The target is a cyanobacterial ribonuclease H, an enzyme that cuts the RNA strand of RNA–DNA hybrids. The binding site spans a helix, the exposed edge of a neighbouring sheet and the N-terminal segment.

Target sequence: MTKIQSSDLSPNPTKITTIYTDGACSGNPGAGGWGVVINFSDGSRRELRGRKAFTTNNQMELEGAIAGLRFWQELDPDQSVKLFTDSKYVIDGITKWIKGWKQNNWRTASKQPVKNQELWQILDQLNSAKVSWHWVQGHSGDQDNERCDAIARDQISRL

Starting 68-residue minibinder: MVLSEEEAKELLEELEEELRRRGIEYKVIKRPDYVLVFIFDSKNLHIIFLMKIDGGYQIVEVDEPENR

Co-folded model of the target and the binder:
């Protein structure tokens, strides 16, 4: 089977350079959406988006990151990528907390199941040394983060 | 919308049959937890992305900026 690469999506040689993700939810829990912006080295862009009628903000943050990395994995798995999000939950989970969760059979210190375990397990499988994780301050003028937020809110409006 | 495994399989079979009937070039990448379909329709590349989370397939919308 011929491997599909990011250059197959563009007439110029190109690769994915950055992924921005954001999730949003109306209510707690409630209607949710997520948005992803994928930038390529030639300056072109692609957007991913999804929605779910009954969910949480943290679930939408995780689903966006998962979608972005699944897309990257099929196009450029041999190239490093920078992933940006304003979710400290996602950043702290994947870079700090996940080691402890795995060592403790996915239970908290109080022996409760870790929330969103299945989503975390998926994200962990997608993570590697090729993914660098970057926090951005939300609503601070970062154009790609603001675009992801707009996409997520638009997805909610479609529910 | 969440699709069962069987519903996703039927959707993909119907899509592939339609694309073949219309003579449209396409490629399918199937993985345990997701499917990507690349459709080369004239000057456009359309991508269909089915993402499996928690036992069902969700349709991920893929578009370029400025497309509606």
């Amino acid at each position: 089977m011929t491997k599909i690469q990011s250059s197959d999506l563009s007439p110029n040689p190109t690769k994915i350079t950055t992924i921005y993700t954001d999730g949003a939810c109306s209510g707690n829990p409630g209607a949710g959406g997520w948005g992803v912006v994928i930038n390529f080295s030639d300056g072109s862009r692609r957007e991913l988006r999804g929605r779910k009628a009954f969910t949480t903000n943290n679930q939408m943050e995780l689903e966006g990151a998962i979608a972005g990395l699944r897309f990257w994995q099929e196009l450029d798995p041999d190239q490093s990528v920078k992933l940006f999000t304003d979710s400290k939950y996602v950043i702290d989970g994947i870079t700090k907390w996940i080691k402890g969760w795995k060592q403790n059979n996915w239970r908290t210190a109080s022996k409760q199941p870790v929330k969103n375990q299945e989503l975390w397990q998926i994200l962990d499988q997608l993570n590697s040394a090729k993914v660098s994780w970057h926090w951005v301050q939300g609503h601070s003028g970062d154009q790609d983060n603001e675009r992801c937020d707009a996409i997520a809110r638009d997805q909610i409006s479609r529910l | 919308m969440v699709l069962s495994e069987e519903e996703a399989k039927e959707l993909l079979e119907e899509l592939e049959e339609e694309l073949r009937r219309r003579g449209i070039e396409y490629k399918v990448i199937k993985r345990p937890d997701y499917v990507l379909v690349f459709i080369f329709d004239s000057k456009n590349l359309h991508i269909i992305f089915l993402m499996k989370i928690d036992g069902g397939y969700q349709i991920v919308e893929v578009d370029e900026p400025e497309n509606r």

Every structure here, and every gain, loss or tie, is computed rather than measured. Each step edits the working design, the best so far, and is compared with it.

## Step 1: R31E and L45F

Binder R31 forms a salt bridge with target E74, and binder L45 rests on target L9. Should R31E and L45F go forward?

Result: No; predicted binding falls sharply, and no reliable pose emerges. Glutamate facing E74 may turn attraction into repulsion, though the edits cannot be separated.

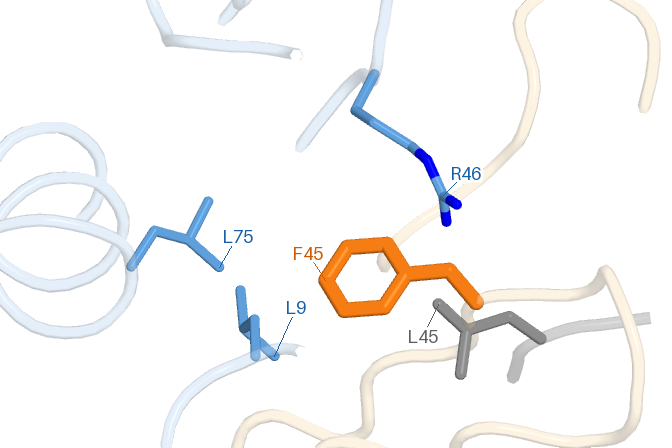
L45F near target L9, R46 and L75, with the old side chain gray, the new one orange and target residues blue. Throughout, dashed lines are the polar contacts of just the one model drawn; only those that persist from model to model count as bonds in the text.

## Step 2: L36F

Binder L36, in the second strand, lies against target F71 and E74. Does L36F tighten or loosen binding?

Result: It tightens predicted binding and joins the working design. F36 keeps both contacts and adds target R70, probably because the broad ring covers more of the helix.

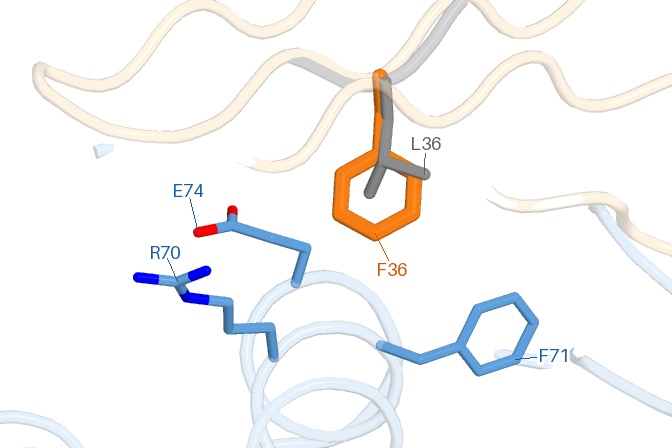
L36F beside target R70, F71 and E74.

## Step 3: I53N and E61R

Binder I53 touches target E63 and L119. Binder E61 pairs backbones with target R49 and bridges to target R51. Are I53N and E61R harmful or helpful?

Result: Very harmful in the prediction, which finds no dependable pose. Arginine would face two like charges and asparagine gives up nonpolar surface; either could be responsible.

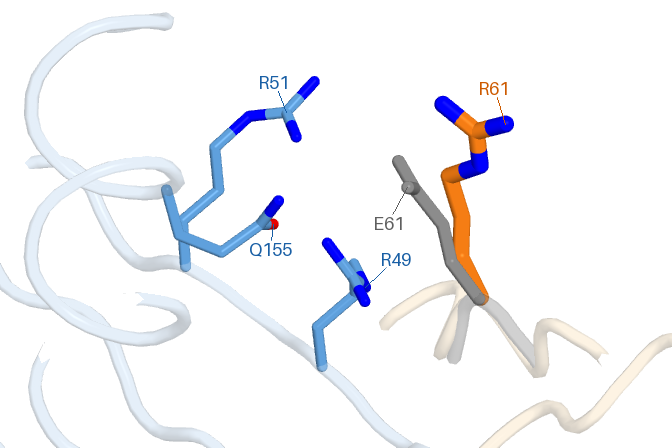
E61R near target R49, R51 and Q155.

## Step 4: E66D and N67D

Binder E66 and N67, in the tail, have no lasting hold on the target. Are E66D and N67D a help, a hindrance or neither?

Result: Neither, by the computed estimate, so they are left out. Both aspartates also stay free of the target, which probably explains the tie.

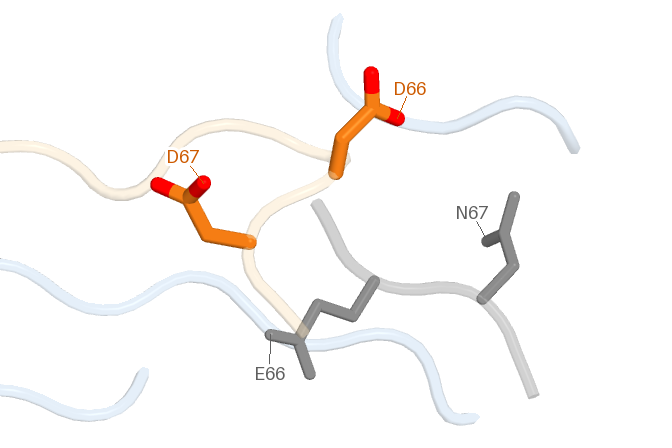
E66D and N67D, with the old binder laid onto the new pose and no target residue close enough to draw.

## Step 5: D63E and P65A

Binder D63 pairs backbones with target E47 and forms a salt bridge with target R49. Binder P65 leans on target R46. Would D63E and P65A raise or lower binding?

Result: They raise predicted binding, and both are kept. Binder E63 preserves the pairing and bridge, while A65 gains a backbone hydrogen bond with target R45. Unlike proline, alanine has a backbone NH, which may extend the strand pairing, although neither edit is tested alone.

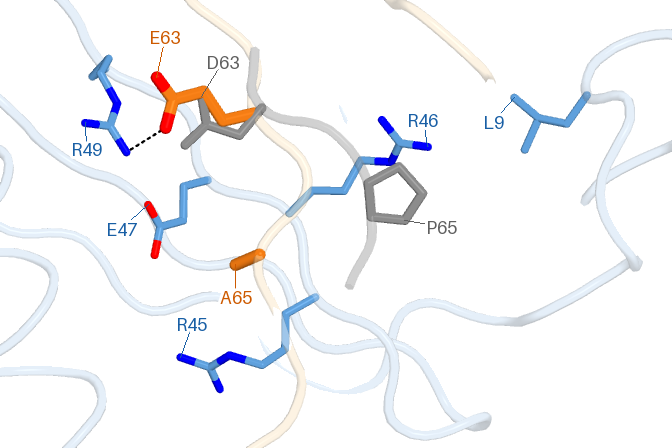
D63E and P65A with target R45, R46, E47 and R49.

## Step 6: F49M and A65V

Binder F49, in the third strand, covers target A67 and R70, while binder A65 pairs with target R45. Do F49M and A65V merit keeping?

Result: No; modelled binding is much weaker. V65 retains alanine's contacts, but M49 loses target A67 and binder R68 leaves target Q143. The missing ring is one plausible cause.

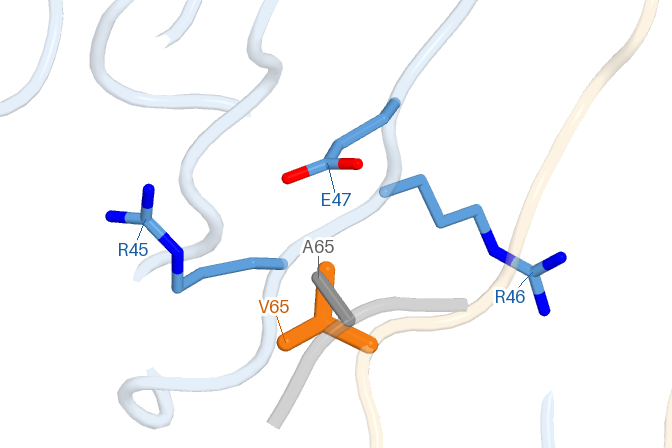
A65V beside target R45, R46 and E47.

## Step 7: I53V

Binder I53 reaches from a loop to target E63 and L119. With I53V, is binding tighter or looser?

Result: Much looser, the prediction says. V53 makes no lasting contact, and binder M51 and K52 let go of target R70. The loop seems to shift in this model, though that need not mean valine cannot fit.

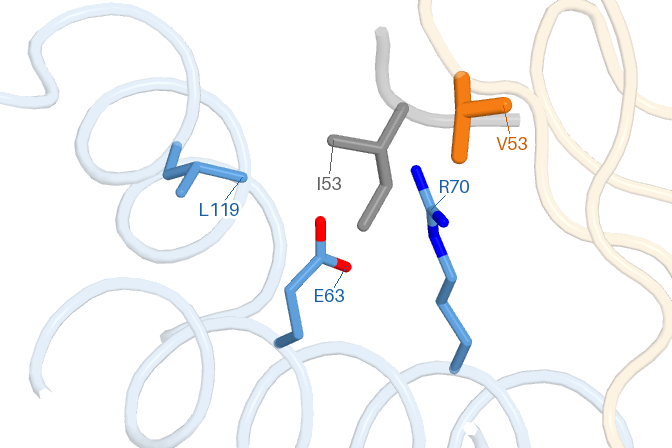
I53V near target E63, R70 and L119.

## Step 8: E64D

Binder E64, on the fourth strand, only grazes target R45 and R46. Is E64D helpful or harmful?

Result: Neither, as computed, and it is not adopted. D64 grazes the same arginines, suggesting that side-chain length matters little here.

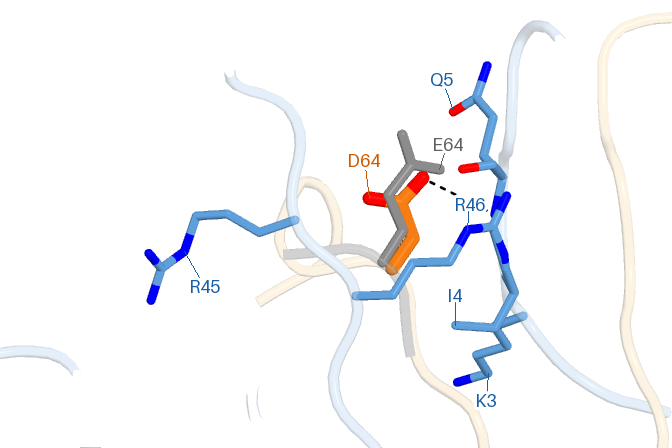
E64D with target R45, R46 and N-terminal K3, I4 and Q5.

## Step 9: F49I

Binder F49 sits over target A67 and R70. What is the verdict on F49I?

Result: A major predicted hindrance. I49 loses both contacts and merely brushes target F71, while binder I47, K52 and I53 each lose a contact too. The flat ring probably seats this whole stretch better than a branched side chain can.

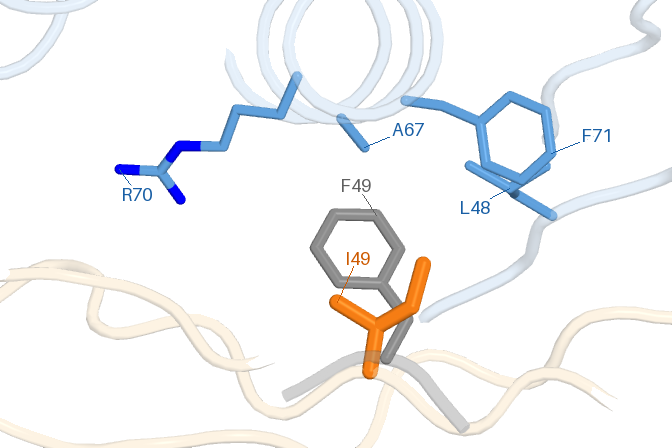
F49I among target L48, A67, R70 and F71.

## Step 10: F36R and I47M

Binder F36 lies across target R70, F71 and E74, and binder I47 meets target R46 and F71. Would F36R and I47M lift or lower binding?

Result: Predicted binding drops steeply, with no trustworthy pose. Burying a charge beside target F71 and R70 could be costly, but methionine may contribute.

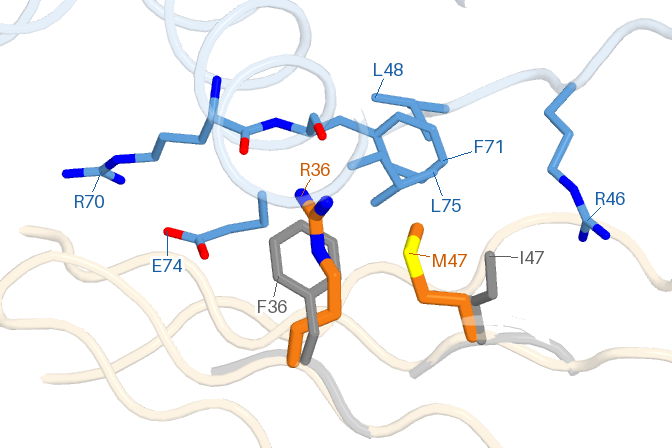
F36R and I47M, laid onto the earlier design's pose, near target R46, R70, F71 and E74.

## Step 11: Y34R

Binder Y34, in the second strand, rests on target R70 and E74 and hydrogen-bonds to Q73 and E74 there. Should Y34R go forward?

Result: No; it badly undermines predicted binding and leaves no reliable pose. Arginine might pair with E74, but it probably repels R70 and lacks tyrosine's packing surface.

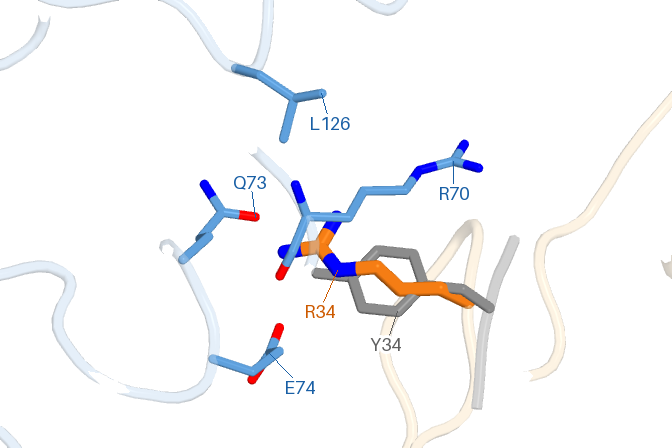
Y34R, laid onto the earlier design's pose, near target R70, Q73 and E74.

## Step 12: F36H and D54Y

Binder F36 contacts target R70, F71 and E74. Binder D54, in a loop, bridges to target K52 near the acidic target residues E63 and E118. Do F36H and D54Y tighten or loosen binding?

Result: They loosen it greatly in the model, which settles on no convincing pose. A polar ring beside target F71 or the loss of the salt bridge could be to blame.

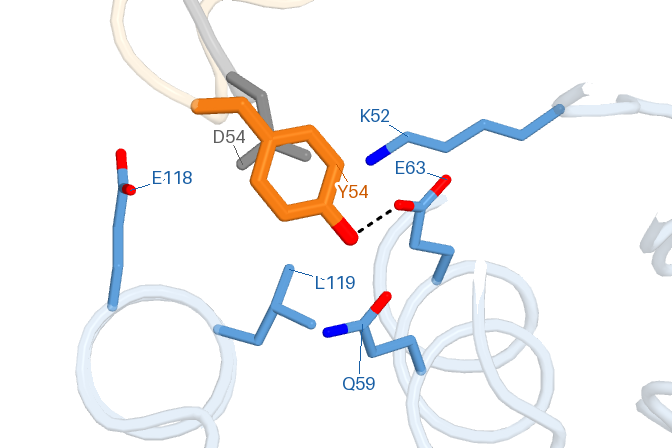
D54Y near target K52, E63, E118 and L119.

## Step 13: D33E and N67H

Binder loop residue D33 skims target R70, and binder N67 skims target G43, S44 and R45. Are D33E and N67H harmful or helpful?

Result: Harmful, according to the prediction. Yet E33 gains a salt bridge with target R70, and H67 hydrogen-bonds to the backbone of target G43. Binder L45 loses its backbone bond to target R46, but the contacts do not clearly explain the decline.

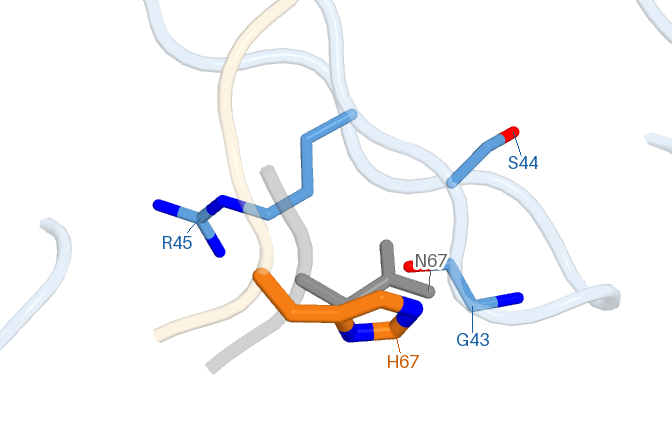
N67H beside target G43, S44 and R45.

## Step 14: R31K and A65V

Binder R31, on the first strand, forms a salt bridge with target E74; binder A65 lies against target R45 and E47. Do R31K and A65V help or hinder?

Result: They hinder predicted binding. K31 hardly reaches E74, perhaps because lysine is shorter. V65 keeps its contacts, but binder R68 again leaves target Q143, so either edit may matter.

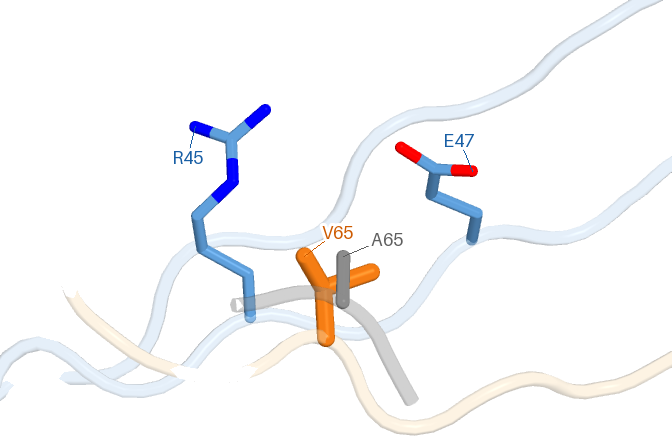
A65V against target R45 and E47.

## Step 15: I47M and D54Y

Binder I47 touches target R46 and F71, and binder D54 pairs its charge with target K52. Would I47M and D54Y raise or lower binding?

Result: They are expected to lower it substantially. M47 keeps the same partners, while Y54 contacts target K52, E63, E118 and L119. These additions may not repay the lost salt bridge, though methionine could also fit less well.

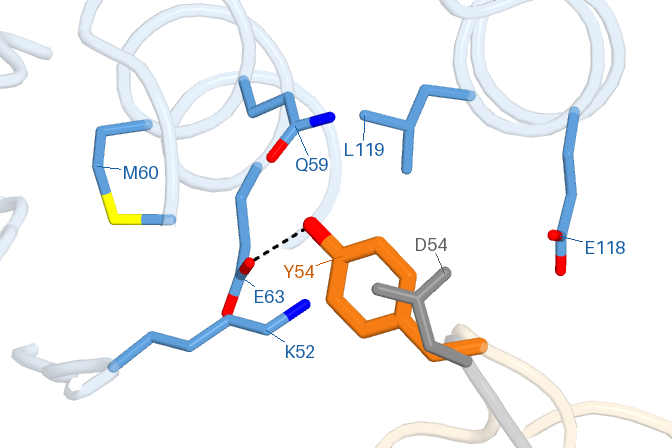
D54Y among target K52, E63, E118 and L119.

## Step 16: V2E and I53V

Binder V2, near the N-terminus, has no lasting target contact; binder I53 meets target E63 and L119. Do V2E and I53V merit keeping?

Result: Yes; predicted binding improves, and both enter the working design. V53 now holds both of isoleucine's contacts, while E2 stays clear of the target. Since I53V alone fares much worse, V2E appears to make the difference in this pair, but the contacts do not show how.

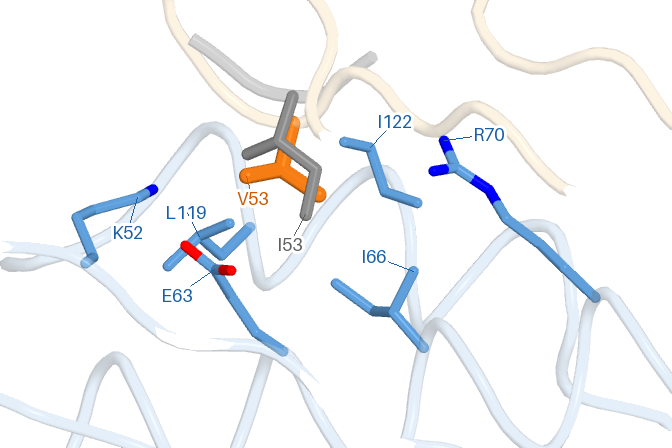
I53V near target E63, I66, L119 and I122.

## Step 17: V60W

Binder V60, just before the fourth strand, nestles against target W34. With V60W, is binding tighter or looser?

Result: Far looser as modelled, without a credible pose. Tryptophan is probably too bulky here and may push the paired strands apart.

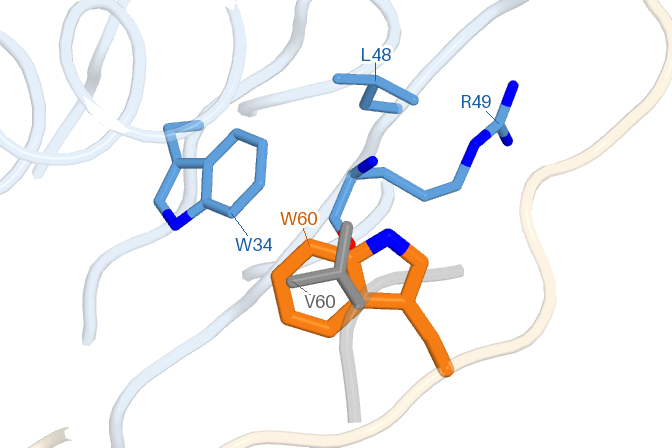
V60W, laid onto the earlier design's pose, near target W34, L48 and R49.

## Step 18: F40Y and F49L

Binder F40, in the second strand, lightly brushes target I4 and D8; binder F49 rests on target A67. Are F40Y and F49L helpful or harmful?

Result: Severely harmful in the prediction, with no dependable pose. This fits a need for the ring at binder position 49, though tyrosine's added hydroxyl cannot be excluded.

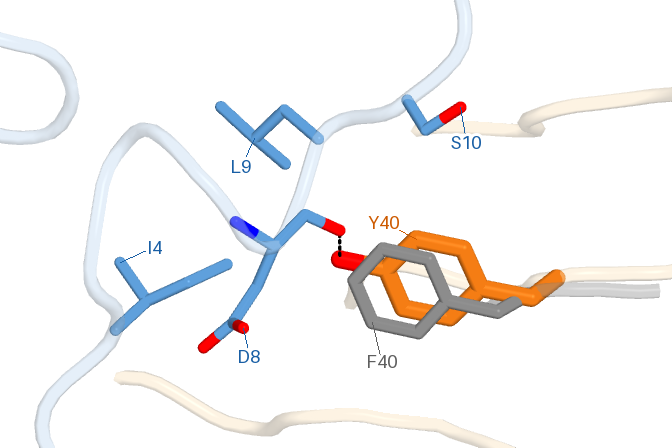
F40Y near target I4, D8, L9 and S10.

## Step 19: I59E

Binder I59, in a loop, makes only glancing contact with target R49. What is the verdict on I59E?

Result: A large predicted hindrance. E59 finds no lasting partner, binder M51 and K52 lose target R70, and binder V53 loses target E63. Isoleucine may support the binder's own structure in a way a charged residue cannot.

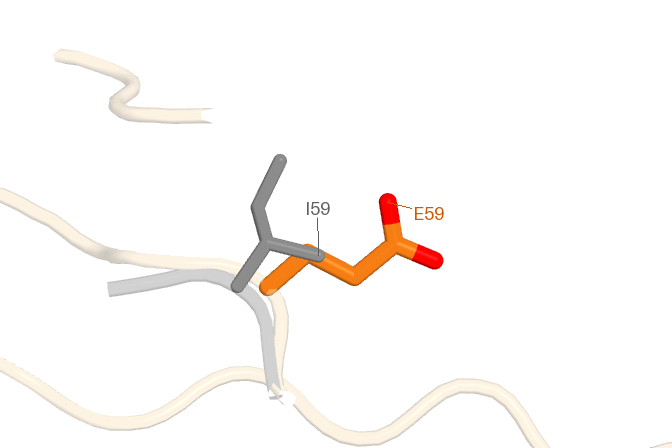
I59E, with no target residue close enough to draw.

## What this target wants

The best design comes from step 16 and carries V2E, L36F, I53V, D63E and P65A. Its predicted binding is far better than the start's, and its interface is modelled with confidence.

Final sequence: MELSEEEAKELLEELEEELRRRGIEYKVIKRPDYVFVFIFDSKNLHIIFLMKVDGGYQIVEVEEAENR

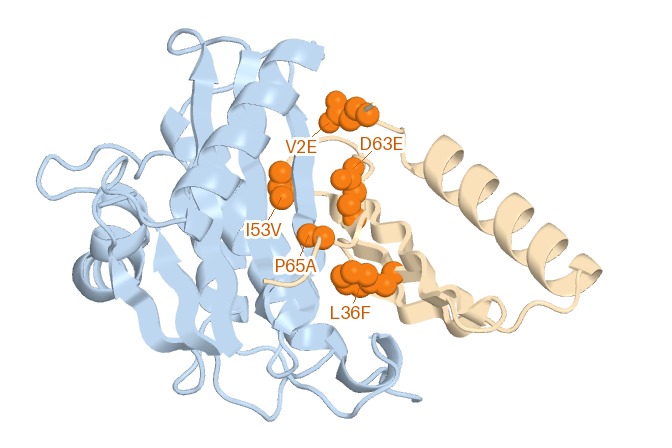
The final complex, with the target pale blue, the binder pale orange and side chains that differ from the start as orange spheres.

The predictions favor aromatic side chains against the target helix: binder Y34 on R70 and E74, F36 on R70, F71 and E74, and F49 on A67. Nonpolar binder residues I29, F38, L45 and I47 extend this surface over target I4, L9, F71 and L75.

Along the target's sheet edge, they favor backbone pairing from binder E61, E63 and A65 to target R49, E47 and R45, with acidic side chains facing the arginines. Binder position 60 suits a compact residue against target W34. Position 53 suits isoleucine against target L119, or valine when accompanied by V2E. The best design also retains salt bridges from binder R31 to target E74 and from binder D54 to target K52.

The predictions argue against arginine at binder position 34, losing the ring at 49, a large side chain at 60 and an acid at 59. Polar replacements at 36 and charge reversals at 31 and 61 also look unfavorable, though they appear only in paired edits. Extra contacts at the rim do not by themselves improve predicted binding.